Side-chain swaps in an antibody Fv against a cystatin domain-containing protein

The target is a cystatin domain-containing protein: MMTCGGLGGSQTADSEVQGICDQMKGEFLKQSGVNASVFKAIEYKTQVVAGTNYFIKVHLGGDKYAHIRVYQSLPHAGSKLRLDRFQVDKTKDDKVDHF

The starting Fv, numbered sequentially along each chain, is: VH: EVQLVESGGGLVQPGGSLRLSCAASGFTFSNSLFNWVRQAPGKGLEWVGEIDAEINGYTTHYAESVKGRFTISRDDSKNSLYLQMNSLKTEDTAVYYCARDATYVPDPSDSNYREFPWGQGTTVTVSS VL: DIVMTQTPLSLSVTPGQPASISCKSSQSKNPKLFRLYLNWVLQKPGQSPQRLIYEASNRVSGVPDRFSGSGSGTDFTLKISRVEAEDVGVYYCMQAYYAITFGQGTKLEIK

Predicted structure:
């Protein structure tokens, strides 16, 4: 079955995805200007792009959520992370999708 | 129509050089990673190397068996991929295929996003 | 380098019967990510290779639903529920999480 925008199915975040979020937190906060009392990965989708795009729903505290897109290069390219895009002002019920 | 077409194969003596080309059409070339894959007569498929898109600095990686002898390049303005083969050995005799891997543009409007084309192949024969 | 080991290396199948091909990787340190880069490729007689399955279980557009892929970790399987004459060729598993490697190939023939 084809998924919209080539995304895989939604998955519950685990410690690995939380680790990705932790590495991107500083840059996200700097660029977005939001205040966050927490930075908890909730769920994500992946996309194969000569590396992996992670589309991650992040809980920022209270009723505040963001979606972030993080690219990770393949192991032979160093498994490097890059924060490519984000969406602020998301809600608990907003589905993670292609952006 | 999505298409990859290899050319430039031929007969060459050991120690010689040959340049293969791969012309692409029907999809966005500039945001794709490409591979060269070869198949020796009667054998299975063997990865030769890859070249990444501009967003990742056009970085290349090679199989150990060809490292230092083969160079992959691309010209996005011509939708073309190249394989320069130097210091050729008889074990380099194979059909050479170019293949597109995944794209970096996660855009649902790109209807060719999940196309994984292989070319028809071009034959390189290295013998005395 | 990741070694992909296919079994069997040859299959002879009566039309209408199922076929199953196993592919085992020598390692996967990141099993969730590795699975995303697990592919099945078919080379029909006299033709160039074509990808059948990507991300371990997704059929490429135009591939019949009698083909299915499954697996996780280091163990992956391609199944053909009812083999047809047009399915003859050599099937390769291919991993692209690390530097690309292929299995040895499984030749499927009609009995």
């Amino acid at each position: 079955m084809m998924t919209c925008g080539g995304l895989g199915g939604s998955q519950t975040a685990d410690s690995e995805v939380q680790g990705i979020c932790d590495q991107m937190k500083g840059e996200f906060l700097k660029q977005s200007g939001v205040n966050a009392s927490v930075f908890k990965a909730i769920e994500y989708k992946t996309q194969v792009v000569a590396g992996t795009n992670y589309f991650i729903k992040v809980h920022l505290g209270g009723d505040k959520y963001a979606h972030i897109r993080v690219y990770q290069s393949l192991p032979h390219a160093g498994s490097k992370l890059r924060l490519d895009r984000f969406q602020v002002d998301k809600t608990k019920d907003d589905k993670v999708d292609h952006f | 129509e999505v298409q990859l077409v290899e050319s430039g194969g031929g007969l060459v003596q050991p120690g010689g050089s040959l340049r293969l080309s791969c012309a692409a059409s029907g999809f966005t070339f500039s945001n794709s990673l490409f591979n060269w894959v070869r198949q020796a007569p009667g054998k299975g498929l063997e990865w030769v190397g890859e070249i990444d898109a501009e967003i990742n600095g056009y970085t290349t990686h090679y199989a150990e068996s060809v490292k230092g002898r083969f160079t992959i390049s691309r010209d996005d303005s011509k939708n073309s991929l190249y394989l320069q083969m130097n210091s050729l050995k008889t074990e380099d005799t194979a059909v050479y295929y170019c293949a597109r891997d995944a794209t970096y543009v996660p855009d649902p409007s790109d209807s060719n996003y999940r196309e994984f084309p292989w070319g028809q192949g071009t034959t390189v024969t290295v013998s005395s | 380098d990741i070694v992909m080991t296919q079994t069997p290396l040859s299959l002879s199948v009566t039309p209408g019967q199922p076929a199953s091909i196993s592919c085992k990787s020598s390692q996967s340190k990141n099993p969730k990510l590795f699975r995303l880069y697990l592919n099945w490729v078919l080379q029909k007689p006299g033709q160039s290779p074509q990808r059948l399955i990507y991300e371990a279980s997704n059929r490429v557009s135009g591939v019949p639903d009698r083909f299915s892929g499954s697996g996780s970790g280091t163990d992956f399987t391609l199944k053909i529920s009812r083999v047809e004459a047009e399915d003859v060729g050599v099937y390769y598993c291919m991993q692209a999480y690390y530097a690309i490697t292929f299995g040895q190939g499984t030749k499927l023939e009609i009995k």

All structures and binding outcomes here are computed predictions, not measurements.

1. The first trial makes light-chain Leu33Tyr + Tyr97Phe + Ala99Ser. Tyr97 rests against target Leu74 and Pro75, while Leu33 and Ala99 only graze the target. The change is predicted to hurt binding, so the starting design remains the incumbent. The variant cannot be placed reliably on the target, leaving the cause unclear.

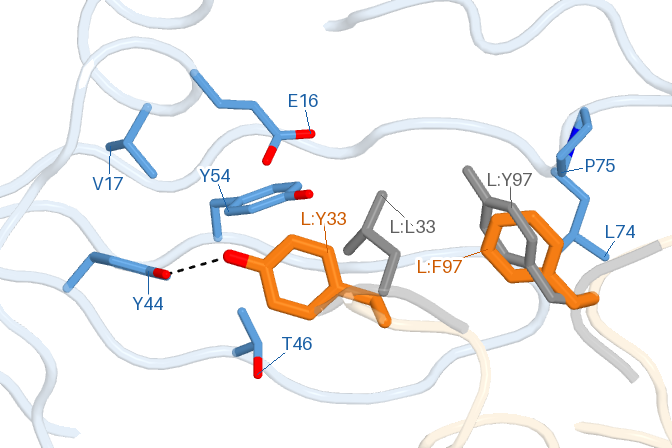
Light-chain Leu33Tyr + Tyr97Phe, with old side chains in gray, new ones in orange and target residues, including Tyr54, Leu74 and Pro75, in blue. These views use one predicted model apiece and draw its polar contacts as dashes; some don't hold up in repeat predictions, and the text doesn't count them.

2. Heavy-chain Ile55Ala + Tyr104Trp + Pro108Glu alters three contacting residues. Ile55 meets target Arg82, Pro108 meets target His98, and Tyr104 lies against target Val49, Ala50 and Tyr71, hydrogen-bonding to the Ala50 backbone. Following these swaps, the Fv is expected to bind about as tightly as the incumbent, which stays. Trp104 packs against target Val49, Tyr71 and Arg82, perhaps offsetting the contact that Ala55 and Glu108 give up.

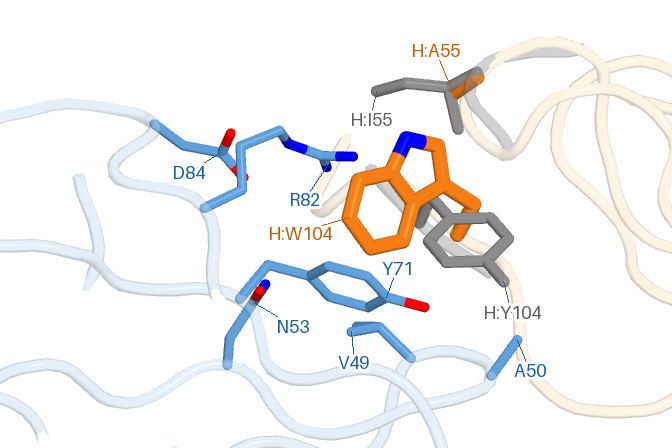
Heavy-chain Tyr104Trp + Ile55Ala with target Val49, Ala50, Tyr71 and Arg82.

3. Heavy-chain Glu50Ala accompanies light-chain Lys32Tyr + Tyr97Val. Glu50 hydrogen-bonds to target His76, Lys32 forms a salt bridge with target Asp14, and Tyr97 covers target Leu74 and Pro75. The variant shows poorer predicted binding. No dependable pose emerges, and losing either charge or the aromatic ring could be responsible.

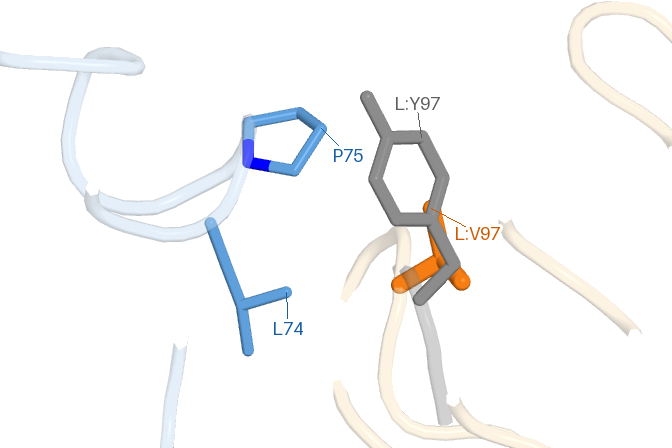
Light-chain Tyr97Val with target Leu74 and Pro75.

4. Heavy-chain Asp101Arg + Thr103Trp joins light-chain Ala99Pro. Asp101 has no stable contact, Thr103 brushes target Val48 and Val49, and Ala99 brushes target His76. In the model, this set likely favors complex formation, and it becomes the incumbent. Arg101 hydrogen-bonds to the target Val49 backbone and packs against Ala50, Pro99 settles against target His76, and Trp103 makes only glancing contacts. Heavy-chain Tyr104 now engages target Arg69. Arginine plausibly helps by reaching the backbone with a hydrogen-bond donor that aspartate lacks, although its effect is not isolated.

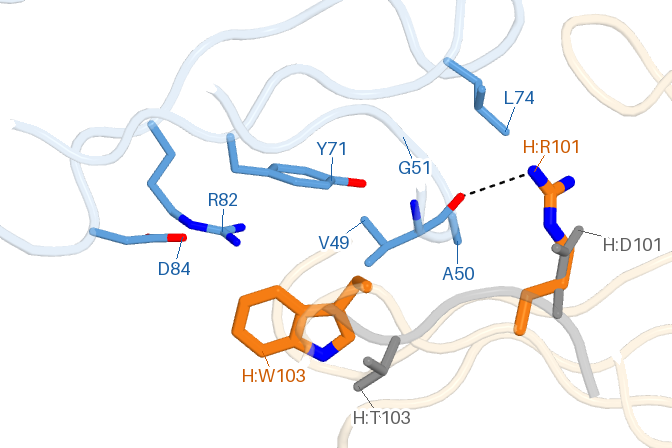
Heavy-chain Thr103Trp + Asp101Arg with target Val49, Ala50 and Tyr71, the old binder overlaid on the new pose.

5. Heavy-chain Glu50Asn + Trp103Met comes with light-chain Ser57Val. Of the old residues, only Glu50 makes firm contact, at target His76. The change is predicted to be roughly neutral for binding and is not kept. Asn50 scarcely reaches His76, but heavy-chain Asp52 gains a hydrogen bond to it, and Met103 packs against target Ala50 and Tyr71. Gains and losses may cancel.

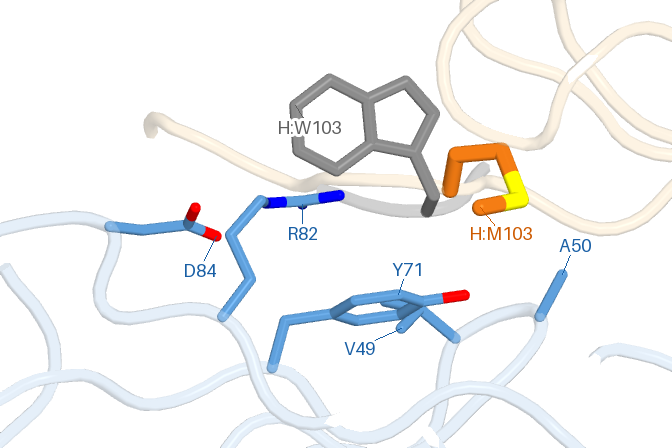
Heavy-chain Trp103Met with target Val49, Ala50 and Tyr71.

6. Heavy-chain Leu33Met + Asn56Trp is paired with light-chain Glu55Val. Asn56 hydrogen-bonds to target Tyr71 and Arg82, Leu33 contacts target Ala50, and Glu55 contacts target Val48. Following these swaps, the Fv is expected to bind far less tightly. Met33 keeps its contact and Trp56 spreads over target Val49, Ala50, Tyr71 and Arg82, but both hydrogen bonds vanish and Val55 hardly reaches Val48. Added bulk seems a poor substitute for the lost interactions.

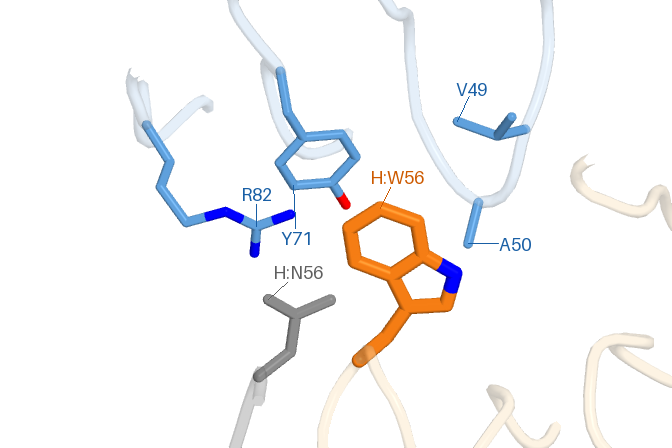
Heavy-chain Asn56Trp with target Val49, Ala50, Tyr71 and Arg82.

7. This trial makes light-chain Leu33Pro + Leu36Phe + Tyr97Val. Leu33 skims the target, Leu36 lies against target Thr46, and Tyr97 against target Pro75. The variant shows much poorer predicted binding and has no trustworthy pose. Proline may distort CDR-L1, phenylalanine may crowd it, and valine offers Pro75 no ring to stack on.

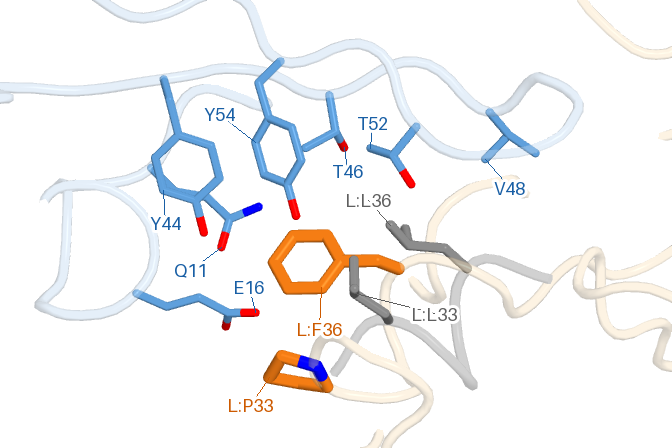
Light-chain Leu36Phe + Leu33Pro with target Thr46, Val48, Thr52 and Tyr54.

8. Heavy-chain Tyr104Ala accompanies light-chain Tyr37Lys + Asn58Gln. Tyr104 hydrogen-bonds to target Arg69, and Asn58 has no lasting contact. Tyr37 packs against target Val48, Gly51 and Leu74 and hydrogen-bonds to Gly51 and Thr52. In the model, this set likely disfavors complex formation strongly. The pose moves, with backbone hydrogen bonds linking Lys37 to target Val49 and Gly51, Ala104 to target Asn53, and Gln58 to target Cys4. These apparently cannot make up for the two lost rings and a broken hydrogen bond between heavy-chain Asn56 and target Tyr71.

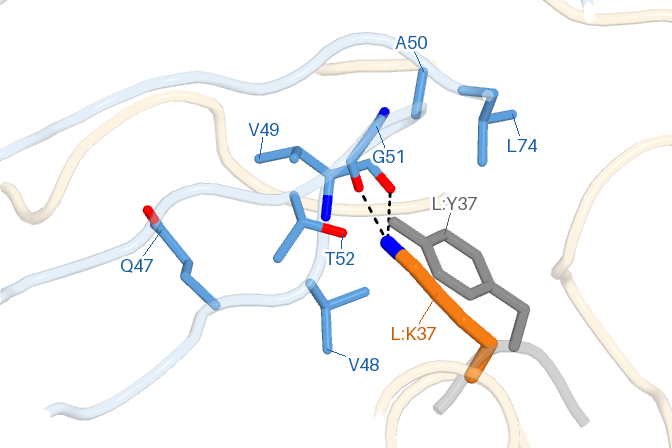
Light-chain Tyr37Lys with target Val48, Val49, Gly51, Thr52 and Leu74.

9. Heavy-chain Asn56Lys joins light-chain Leu36Met + Tyr97Ile. Asn56 bridges target Tyr71 and Arg82, while Leu36 and Tyr97 meet target Thr46 and Pro75, respectively. The change is predicted to hurt binding severely. The pose is unresolved, but a positive charge near Arg82 and the loss of the Tyr97 ring are both plausible causes.

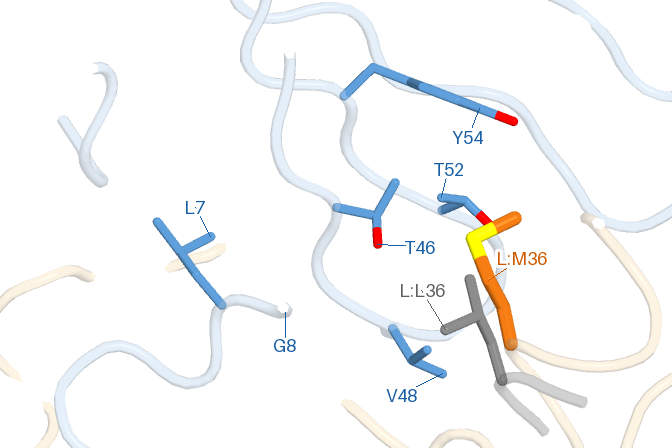
Light-chain Leu36Met with target Thr46, Val48 and Thr52.

10. Heavy-chain Tyr104Arg comes with light-chain Asn30Tyr + Tyr37Glu. Tyr104 contacts target Arg69, Asn30 grazes target Glu16, and Tyr37 sits among target Val48, Gly51, Thr52 and Leu74. Following these swaps, the Fv is expected to bind far less tightly. The new contacts cannot be assigned, though glutamate probably suits that largely nonpolar site poorly, and Arg104 may repel Arg69.

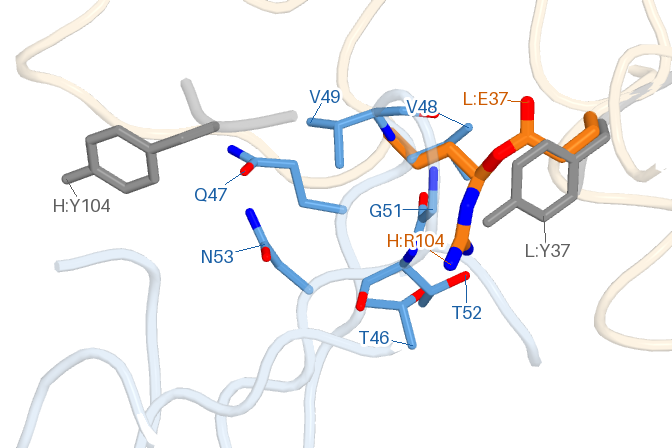
Light-chain Tyr37Glu and heavy-chain Tyr104Arg with target Val48, Gly51, Thr52 and Asn53, the variant overlaid on the earlier pose.

11. Heavy-chain Asp107Ser is paired with light-chain Ser57Gly + Tyr97Glu. Only Tyr97 has a persistent contact, with target Pro75. The variant shows much poorer predicted binding. Like every other variant lacking Tyr97, it gives no reliable pose, which suggests that this tyrosine matters even though it is never swapped alone.

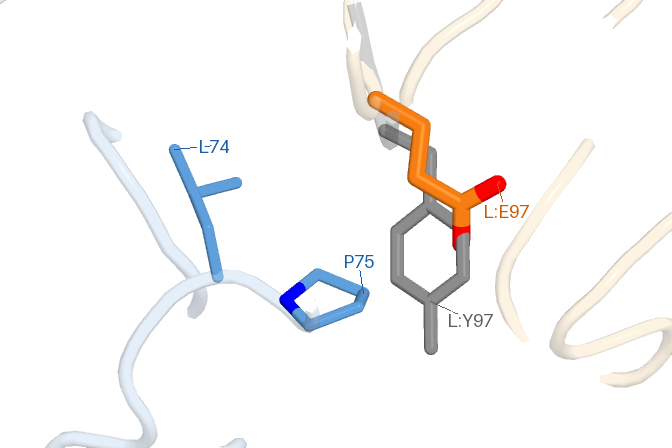
Light-chain Tyr97Glu with target Leu74 and Pro75.

12. Heavy-chain Arg101Leu + Tyr104Trp accompanies light-chain Asn30Tyr. Arg101 holds target Val49 and Ala50, Tyr104 contacts target Arg69, and Asn30 brushes target Glu16. In the model, this set likely disfavors complex formation. Trp104 lies against target Val49, Tyr71 and Arg82 in an altered pose, while Leu101 and Tyr30 find no stable partner. Since Trp104 is tolerated in trial 2, the loss of arginine is a reasonable suspect.

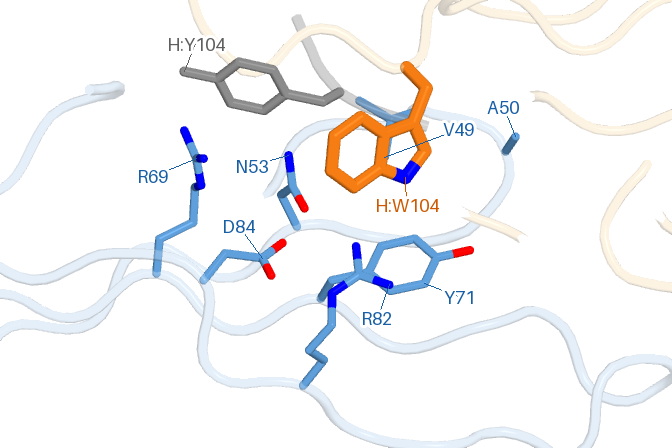
Heavy-chain Tyr104Trp with target Val49, Arg69, Tyr71 and Arg82.

13. Heavy-chain Tyr104Phe + Pro108Leu joins light-chain Leu33Ile. Tyr104 packs against and hydrogen-bonds to target Arg69, Pro108 meets target His98, and Leu33 touches the target lightly. The change is predicted to be about neutral for binding, and the incumbent stays. Although the pose moves, Phe104 and Leu108 keep the same packing partners, suggesting that the Tyr104 hydroxyl is dispensable.

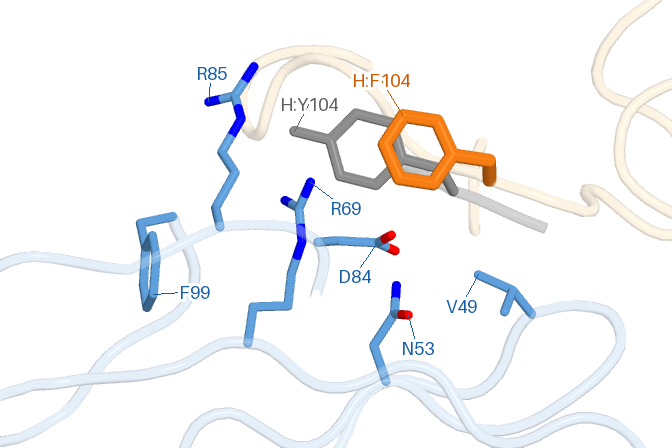
Heavy-chain Tyr104Phe with target Asn53, Arg69 and Asp84.

14. Heavy-chain Trp103Ser comes with light-chain Arg35Ser + Ala96Leu. Trp103 loosely borders target residues including Val49, Ala50 and Tyr71, Arg35 has no stable contact, and Ala96 grazes target Leu74. Following these swaps, the Fv is expected to bind far more tightly, and it becomes the incumbent. The new residues make little or no contact, so their own interactions do not explain the gain. Elsewhere, the heavy-chain Val105 and Pro106 backbones gain hydrogen bonds to target Arg69 and Arg85, respectively, and heavy-chain Pro108 reaches target Phe99. The swaps may together let CDR-H3 settle more closely.

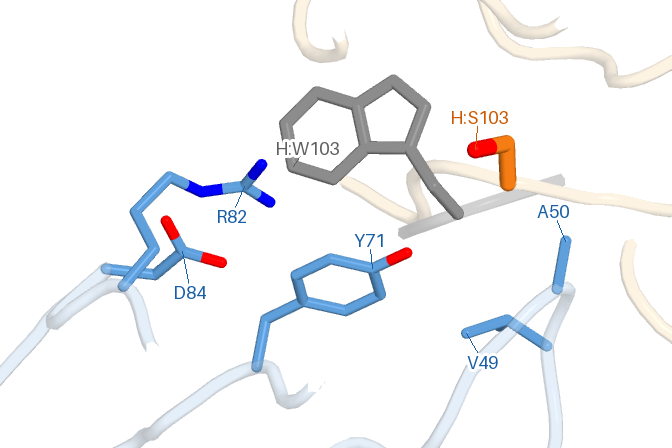
Heavy-chain Trp103Ser with target Val49, Ala50 and Tyr71.

15. Heavy-chain Val105Phe is paired with light-chain Glu55His + Pro99His. The Val105 backbone hydrogen-bonds to target Arg69, Glu55 meets target Val48, and Pro99 meets target His76. The variant shows much poorer predicted binding. Both new histidines keep these partners, but Phe105 disengages and the Fv shifts, breaking hydrogen bonds from heavy-chain Asn56 and His61 to target Arg82 and His76. The larger side chains may not fit the incumbent's pose.

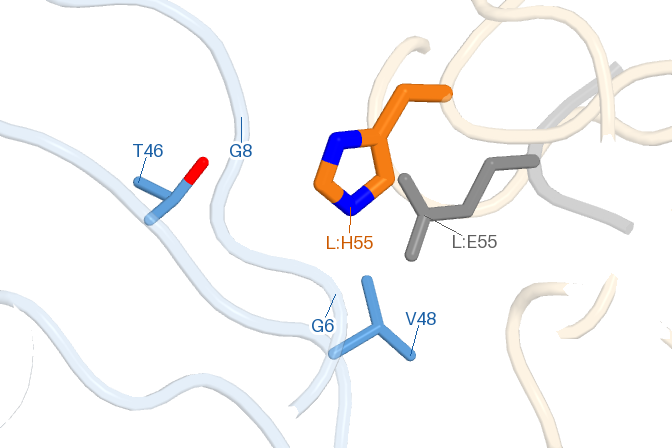
Light-chain Glu55His with target Gly6, Thr46 and Val48.

16. This trial makes heavy-chain Leu33Ile + Asn56Ile + Arg101Tyr. Leu33 and Arg101 both contact target Ala50, Arg101 hydrogen-bonds to target Val49, and Asn56 to target Tyr71 and Arg82. In the model, this set likely disfavors complex formation strongly. Ile33 retains Ala50 in a displaced pose, but Ile56 and Tyr101 only skim the target. Their lost hydrogen bonds probably contribute.

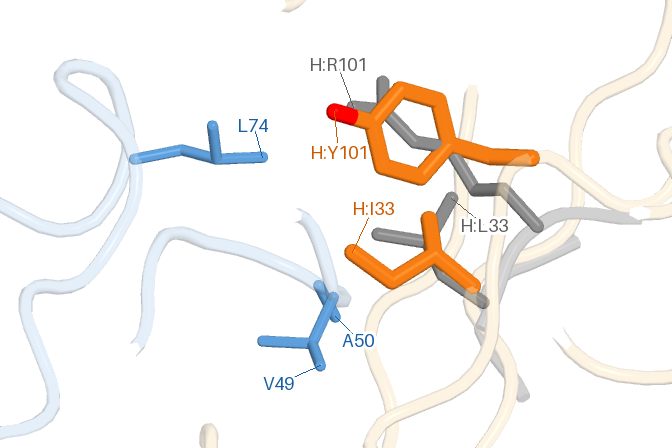
Heavy-chain Arg101Tyr + Leu33Ile with target Val49, Ala50 and Leu74, the old binder overlaid on the new pose.

17. Heavy-chain Arg101Asp with light-chain Ser35Arg + Pro99Ala restores three starting residues. Arg101 engages target Val49 and Ala50, Pro99 rests on target His76, and Ser35 has no lasting contact. The change is predicted to hurt binding severely. Ala99 makes a backbone hydrogen bond to His76, but Asp101 only grazes Ala50, and the three CDR-H3 contacts gained in trial 14 disappear. Heavy-chain Ser103 and light-chain Leu96 thus seem insufficient to sustain that loop's fit.

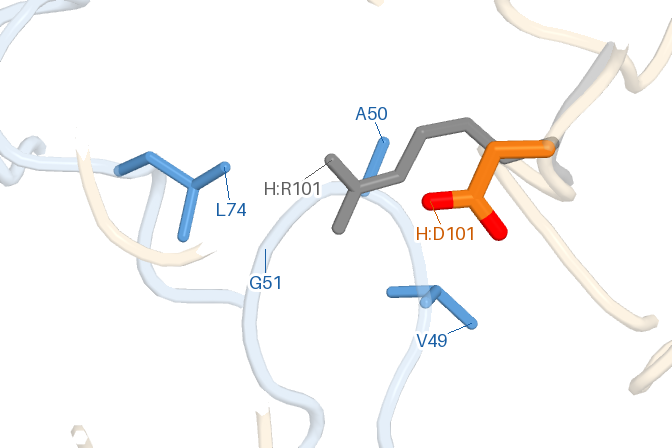
Heavy-chain Arg101Asp with target Val49, Ala50 and Gly51.

The best design is that of trial 14, with far better predicted binding than the start. It carries heavy-chain Asp101Arg + Thr103Ser and light-chain Arg35Ser + Ala96Leu + Ala99Pro: VH: EVQLVESGGGLVQPGGSLRLSCAASGFTFSNSLFNWVRQAPGKGLEWVGEIDAEINGYTTHYAESVKGRFTISRDDSKNSLYLQMNSLKTEDTAVYYCARRASYVPDPSDSNYREFPWGQGTTVTVSS VL: DIVMTQTPLSLSVTPGQPASISCKSSQSKNPKLFSLYLNWVLQKPGQSPQRLIYEASNRVSGVPDRFSGSGSGTDFTLKISRVEAEDVGVYYCMQLYYPITFGQGTKLEIK

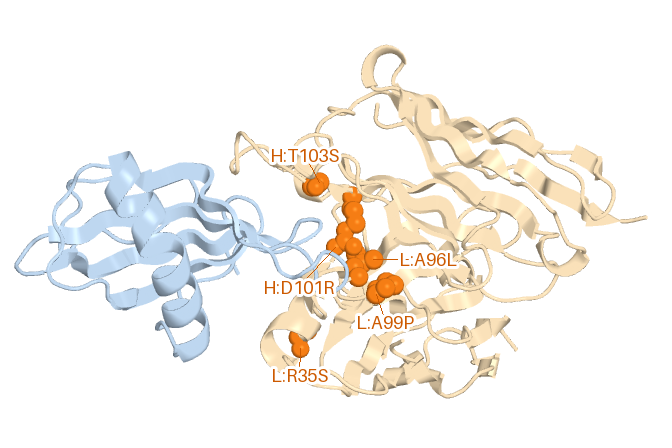
The final complex, with the target in pale blue, the binder in pale orange and side chains that differ from the start as orange spheres.

The predictions favor a binder that grips two target segments, Val48 to Thr52 and Leu74 to His76. The first is served by light-chain Tyr37, which combines ring packing with hydrogen bonds, and by a long donor, arginine, at heavy-chain position 101. Light-chain Glu55 also appears worth keeping beside target Val48. On the second, light-chain Tyr97 and Tyr98 cover target Pro75, while light-chain Pro99 and heavy-chain Glu50 and His61 meet target His76. Nearby, the models favor compact, polar heavy-chain Asn56 for target Tyr71 and Arg82, and a CDR-H3 backbone able to reach target Arg69 and Arg85, as seen with serine at heavy-chain 103 and light-chain 35.

Other aromatic rings appear tolerable at heavy-chain 104. The predictions argue against a charge at light-chain 37 and against replacing light-chain Tyr97, heavy-chain Asn56 or heavy-chain Arg101. Because every trial combines swaps, these single-position preferences remain inferences.